Reading a minibinder interface on TerB, side chain by side chain

The target is the tellurite resistance protein TerB from Palleronia, or possibly one domain of it. The site is a largely helical surface with a hydrophobic center, ringed by charged residues and loops. The binder has 84 residues and meets it mainly through three helices.

Target sequence: MRREIFAEAQPAPQPQRGGAPVGRMHELPEMELAAIVFLRAWCGDAGERQMIRRDLHSVLNPRDALLAEQRFATLIRLVLAQARSPIMHHHLDCACYGGHESAFAQMIAATAGRDRDEALLFAATLVVGPAAHEAVLQAEDLAPAFLALARAGRAEPVPQGATRH

Starting binder: RELTLRELLDYIAIALLEYRQKRRGGRFTIEEGDAEEYYRKIKKARSEEEDDRIALIFIFRVFRDFLREFFPDEFFEAAVEAAQ

Predicted starting complex, target first:
């Protein structure tokens, strides 16, 4: 479902270095797709932020979903507050993604793959100094949630009540 | 036209994306101690410029051959100046 809406999304915003389109959302691995969608939703309105909560609850028990939501909020606040440059993101329904969005997603994917040094590489492109190490540690805490989101996406087309909506 | 360190780091974010997309699940080879050296130096950084230079050197060491593939003329010249 969500991949199909990206195929018809509006044109990307006027390119900036970190916002210039570098790929298409529907080509992303599920974990990177989920990370970018969550980044966009966090920066959006209250309804878009609620999507983060709904997605987490669709794949985690209520306690773990609440913890994951809090951990994501902590991570994204750190990244936005410590960014070297304003984090450029596309609109939630845009079919393209930019370099900043990709670096954020690849940082999370690297921690899920247990590659802390690769995660640091991507974190260092986004945030200043010591914040890069802290961002990696916080992303590691989120890895189970993003693994669950990725598994649910690969389990389409048949899950009832278990997938993102 | 001369790139600032911030502009170069932003171009590196683009290059990292392109590398991952082309290699789908590929991994960087990060030499033992490169991450530790980054942390050691960044704790002593005294300015945003020094912070950016330390980050650039770390990323450039890991990523140099890939960066030349995507931005050889513009990126390489600026990166060499910054890594000095």
């Amino acid at each position: 479902m969500r991949r199909e809406i990206f195929a018809e999304a509006q044109p990307a915003p006027q390119p900036q270095r970190g916002g210039a389109p570098v790929g298409r959302m529907h080509e992303l691995p599920e974990m990177e797709l989920a990370a970018i969608v969550f980044l966009r939703a966090w920066c959006g309105d209250a309804g878009e932020r609620q999507m983060i909560r709904r997605d987490l609850h669709s794949v985690l028990n209520p306690r773990d979903a609440l913890l994951a939501e809090q951990r994501f909020a902590t991570l994204i606040r750190l990244v936005l507050a410590q960014a070297r440059s304003p984090i450029m993101h596309h609109h939630l329904d845009c079919a393209c993604y930019g370099g900043h969005e990709s670096a954020f997603a690849q940082m999370i994917a690297a921690t899920a793959g247990r590659d802390r040094d690769e995660a640091l590489l991507f974190a260092a492109t986004l945030v200043v100094g010591p914040a890069a190490h802290e961002a990696v540690l916080q992303a590691e805490d989120l890895a189970p949630a993003f693994l669950a989101l990725a598994r649910a996406g690969r389990a389409e087309p048949v899950p009832q009540g278990a997938t993102r909506h | 036209r001369e790139l600032t360190l911030r502009e170069l780091l932003d171009y590196i974010a683009i290059a990292l994306l392109e590398y991952r997309q082309k290699r789908r699940g590929g991994r960087f080879t990060i030499e033992e101690g490169d991450a530790e050296e980054y942390y050691r130096k960044i704790k002593k950084a005294r300015s945003e410029e020094e912070d950016d230079r330390i980050a650039l050197i770390f990323i450039f060491r890991v990523f140099r051959d890939f960066l030349r593939e995507f931005f050889p003329d513009e990126f390489f010249e600026a990166a060499v100046e910054a890594a000095q």

The site's center includes target L120, L121, F122 and A124, with R84 to one side and Q106 and E118 to another. All structures and binding changes here come from computation, with nothing measured at the bench. Each mutant is compared with the working design, meaning the best so far, which is initially the starting binder.

The first mutant is A55N, and predicted affinity falls sharply. Binder A55, in helix 3, only grazes target R84 and A124. The asparagine version cannot be placed reliably on the target, so its contacts are unknown, but a larger polar side chain may simply lack room here.

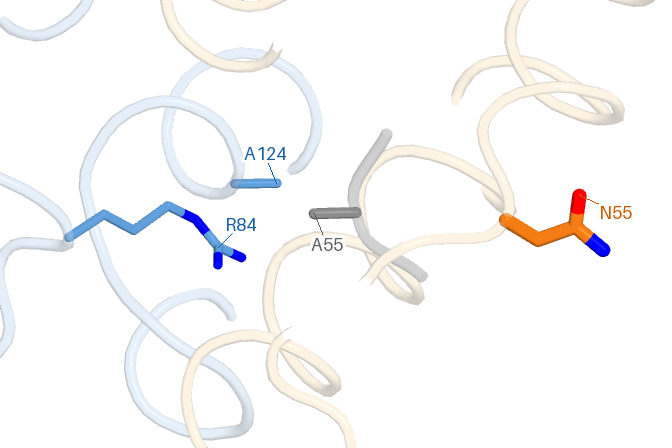
A55N overlaid on the earlier pose near target R84 and A124, with the old side chain gray, the new one orange and target residues blue. In every panel, a dashed line is a polar contact in that particular model; the description keeps to bonds found in a majority of the models.

D52N ranks worse. Binder D52, also in helix 3, forms a salt bridge with target R84. Asparagine keeps the shape but drops the charge, and the binding mode becomes uncertain, which suggests the charge matters.

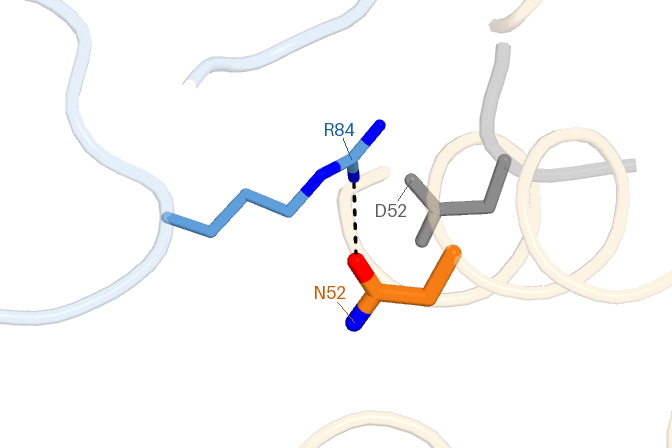
D52N beside target R84.

Y38D is expected to reduce affinity greatly. The ring of binder Y38, in helix 2, rests against target L120. No dependable complex emerges with aspartate, which is probably too short and too charged to cover a leucine.

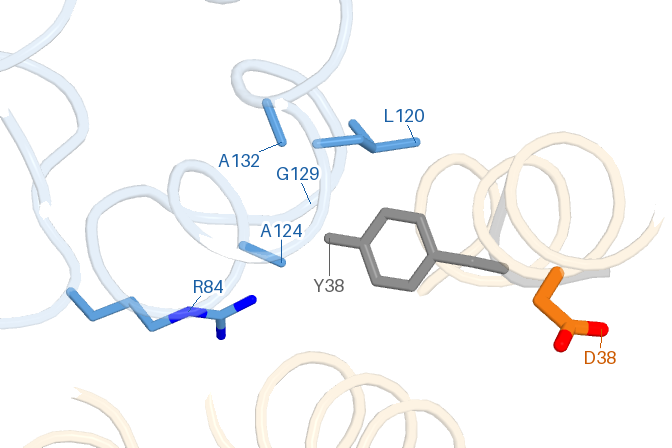
Y38D with target L120, A124 and their neighbors.

With R20E, predicted affinity is lower. From helix 1, binder R20 lies against target Q106, hydrogen bonds to it and forms a salt bridge with E118. The mutant's position is unresolved, but glutamate would plausibly turn that attraction into repulsion.

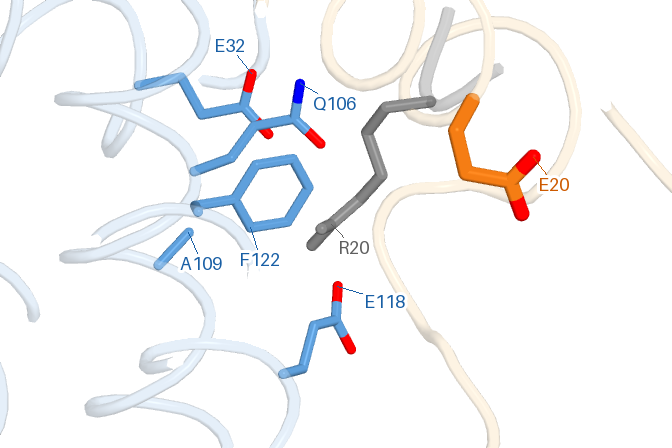
R20E overlaid on the earlier pose, near target Q106, E118 and F122.

R6E is expected to hurt badly. Binder R6, early in helix 1, leans on target R84 and hydrogen bonds to its backbone. A negative charge might look attractive beside an arginine, but glutamate cannot donate that hydrogen bond and has less reach. That may be why the mutant finds no convincing placement.

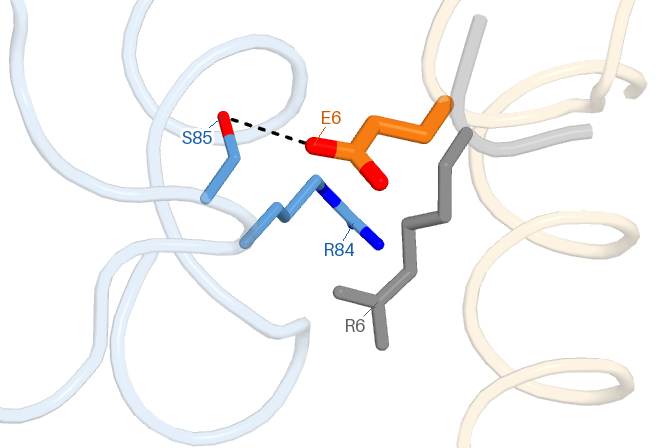
R6E next to target R84 and S85.

For K43A, predicted affinity rises sharply. Neither lysine nor alanine at this helix 2 position makes steady contact with the target. The binder shifts, however, and nearby Y39 gains a hydrogen bond to target H133 while I42 gains contact with target P130. The benefit looks indirect, perhaps from letting the helix settle differently. K43A joins the working design.

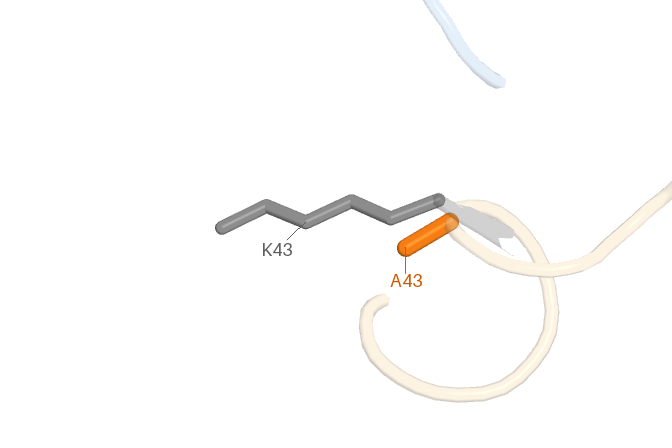
K43A, with no target residue close enough to draw.

E7D with L17M, both in helix 1, leaves predicted affinity about the same. Binder E7 has no steady partner, whereas D7 forms a salt bridge with target R17. Binder L17 sits against target S102, A103 and F122, while methionine, in a shifted pose, only brushes V22, S102 and Q106. A gain and a loss may cancel, though the pair cannot show that. Neither is kept.

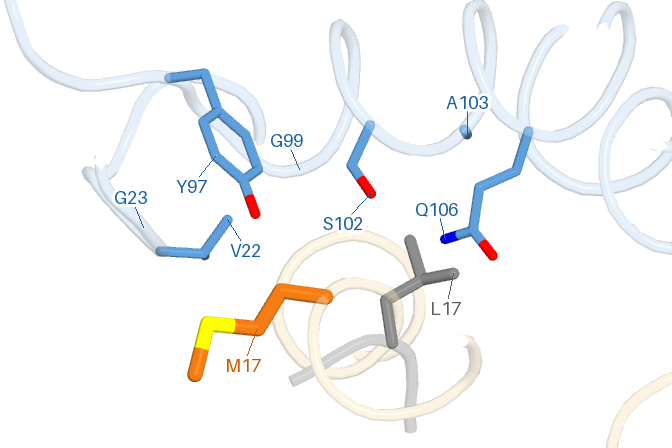
L17M among target V22, S102, A103 and Q106.

Q21F is expected to reduce affinity. Binder Q21, in helix 1, touches target Y97 and hydrogen bonds to it. Phenylalanine cannot make that bond and instead lies against target L28, P29 and Q106. The binder moves, separating its L17 from target A103 and its V62 from target L121, so the new packing apparently fails to repay the losses.

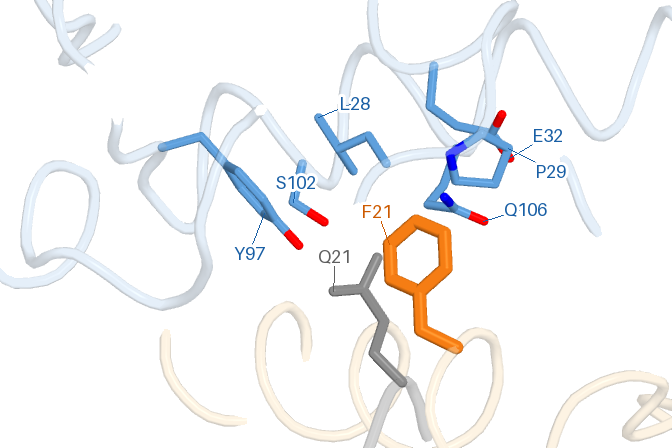
Q21F with target L28, P29, Y97 and Q106.

The double mutant E7L and F28W ranks worse. L7 adds only glancing contact with target Q14 and R17. Binder F28, in the loop after helix 1, covers target E118, L121 and F122, but tryptophan retains only E118. As the pose shifts, binder R20 gains a salt bridge to target E32, while binder A13 and L17 lose packing. The bigger ring may fit poorly, but neither substitution is tested alone.

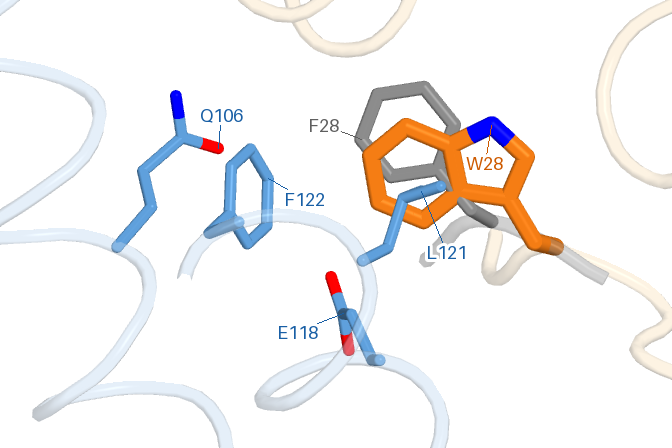
F28W near target E118, L121 and F122.

Predicted affinity is far lower with A55M. The alanine's light contact with target R84 and A124 gives way to an uncertain binding mode. Since hydrophobic methionine fares as poorly as polar asparagine, size is the likelier problem.

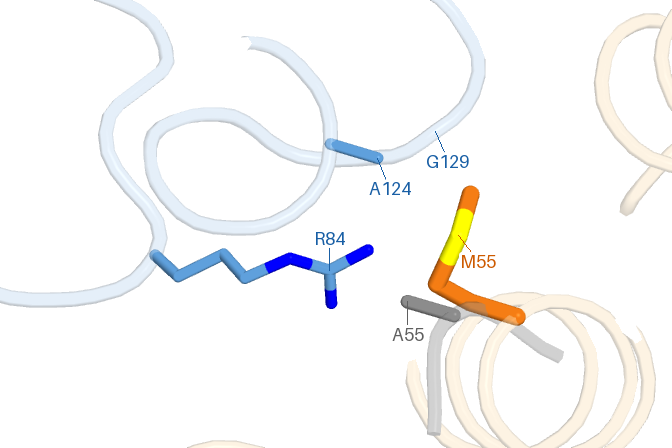
A55M near target R84, A124 and G129.

I14H with E18Q is expected to enhance affinity. In helix 1, binder I14 contacts target R17 and G18, and histidine moves to Q16 and A20. Binder position 18 skims target V22 before and after, and binder E7 and Y11 gain contacts around target P15. Histidine may suit this fairly polar stretch, but the credit belongs to the pair. Both enter the working design.

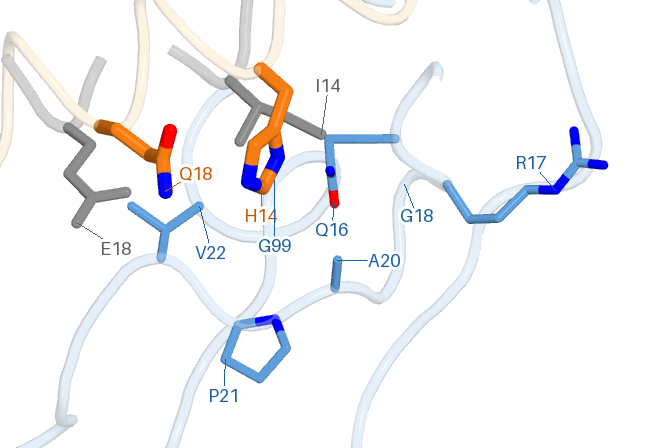
I14H and E18Q alongside target Q16, R17, A20 and V22.

On this updated background, A55N again ranks far worse. Alanine still grazes target R84 and A124, and asparagine again yields no trustworthy complex. The changes elsewhere have apparently made no room for it.

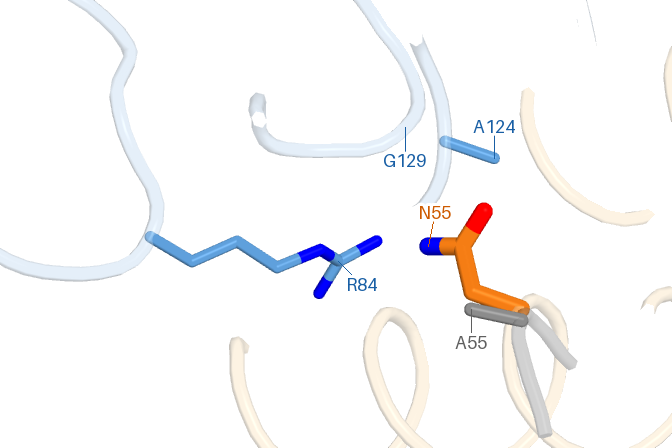
A55N beside target R84, A124 and G129.

F58H with F70M brings a large drop in predicted affinity. Both are in helix 3, where binder F58 covers target L120 and L121 and F70 has no steady target contact. The mutant's placement is unreliable. A polar ring against two leucines is the obvious suspect, although F70M could also disturb the binder's fold.

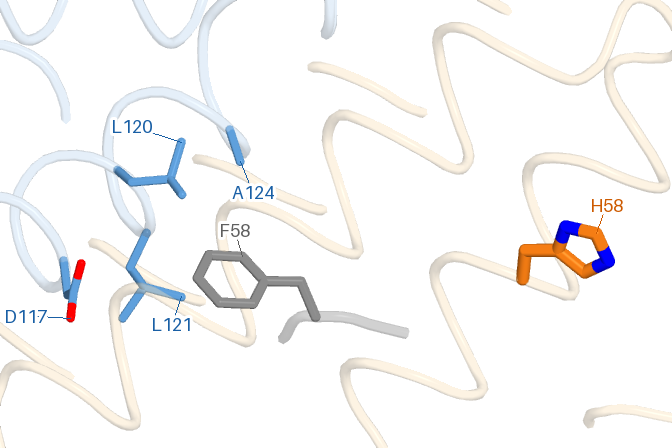
F58H overlaid on the earlier pose, with target L120, L121 and A124.

With Y11E and A13S, predicted affinity is higher. Binder Y11 lies along target P13 through Q16, whereas glutamate rests against target R17 and forms a salt bridge with it. Binder position 13 touches target T125 as either alanine or serine. Also in helix 1, H14 trades target Q16 for R17, and Q18 settles against target V22. The charge pair is a plausible explanation, though it is not isolated. Both substitutions are kept.

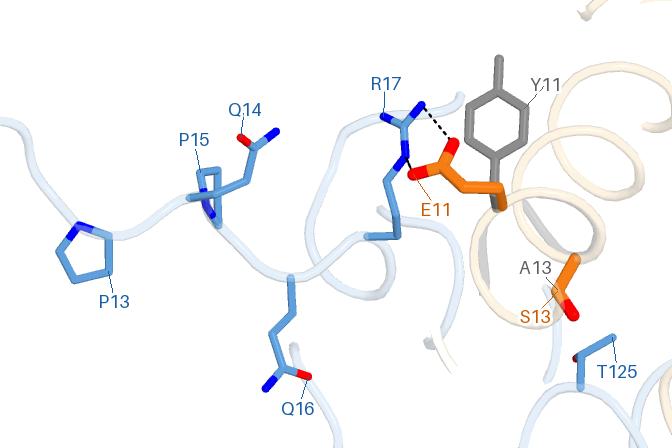
Y11E and A13S with target P13 through R17, and T125.

A55N combined with F63L is expected to hurt severely. Binder F63, in helix 3, makes no steady target contact, A55 still sits lightly against target R84 and A124, and the mutant has no clear binding mode. A55N does this much damage alone, so little can be learned about F63L.

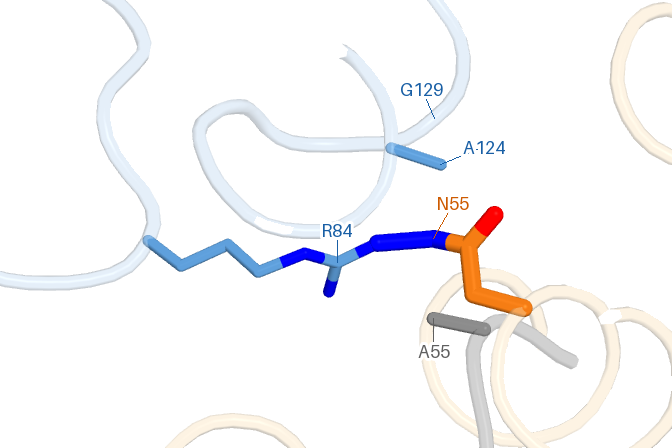
A55N with target R84, A124 and G129.

L17V ranks about level. Binder L17 reaches target G99, S102, A103 and F122, while the shorter valine contacts V22 and A103. Binder Q21 gains a hydrogen bond to target S102, and binder E11 loses its packing against target R17. The position seems to tolerate some variation in hydrophobic shape, and leucine stays.

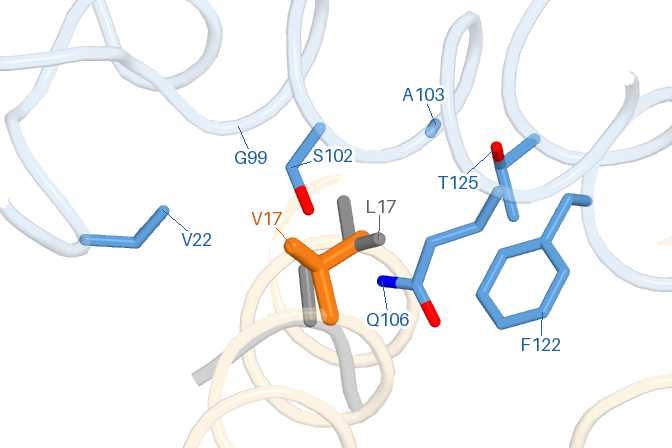
L17V among target V22, G99, S102, A103 and F122.

A55N alone, on the current working design, lowers predicted affinity steeply. This time the contacts can be read. Asparagine brushes target V127, V128 and G129 as well as alanine's partners, R84 and A124. Binder R27 gains a salt bridge with target E118, but binder Y38 loses target A124. That is consistent with crowding, and shows that touching more residues need not help.

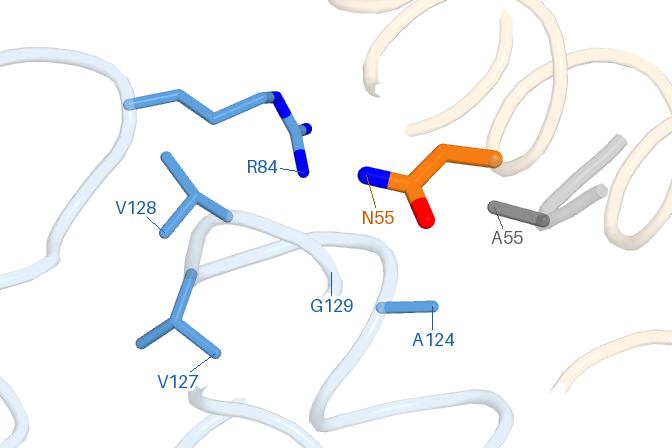
A55N surrounded by target R84, A124, V127, V128 and G129.

S47T leaves predicted affinity essentially unchanged. Neither side chain has a steady target contact from this binder loop between helices 2 and 3, and the substitution is not kept.

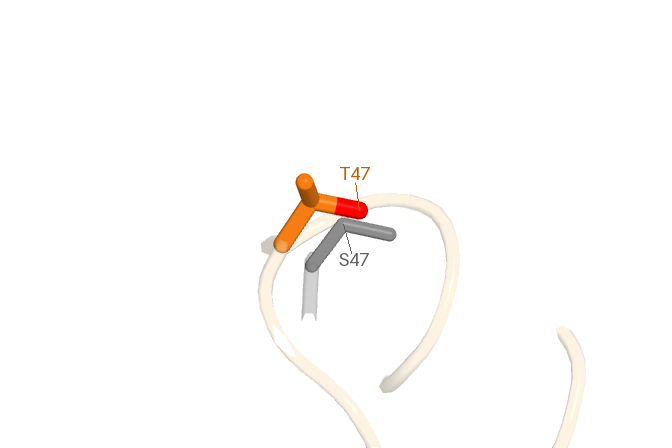
S47T, with no target residue near enough to show.

The best design overall carries Y11E, A13S, I14H, E18Q and K43A. It ranks far better than the start, and its modelled interface is confident.

Final binder: RELTLRELLDEISHALLQYRQKRRGGRFTIEEGDAEEYYRKIAKARSEEEDDRIALIFIFRVFRDFLREFFPDEFFEAAVEAAQ

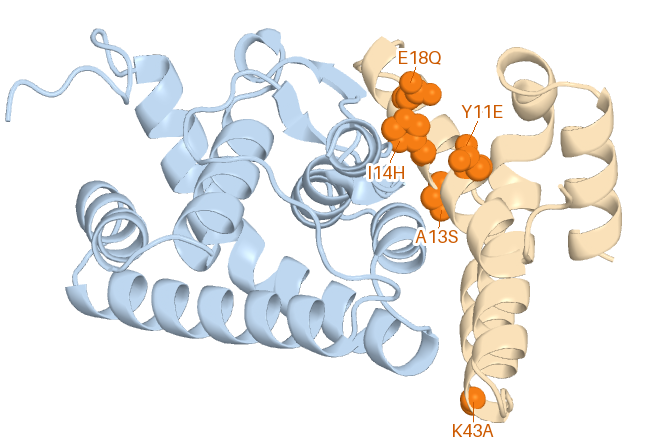
The final complex, with the target pale blue, the binder pale orange and side chains that differ from the start as orange spheres.

So what does this target want? The predictions favor hydrophobic cover over target L120, L121 and F122, supplied by binder F28, Y38 and F58 with support from L16 and V62. Aspartate at 38 is strongly disfavored. Histidine at 58 and tryptophan at 28 are suspect, though each appears only in a double mutant. Binder position 17 accepts leucine or valine.

Around target R84, the predictions favor binder R6 for the backbone hydrogen bond, aspartates at 51 and 52 for salt bridges, and a small alanine at 55. On the other flank, binder R20 suits target Q106 and its acidic neighbors, and glutamine at 21 is preferred to phenylalanine. Binder E11 and H14 sit well against target R17, with their benefit seen only alongside S13 and Q18, respectively. Alanine at 43 is favored too, apparently by helping binder Y39 and I42 meet target H133 and P130. The main things to avoid are extra bulk at 55, a neutralized D52 and charge reversal at 6 or 20.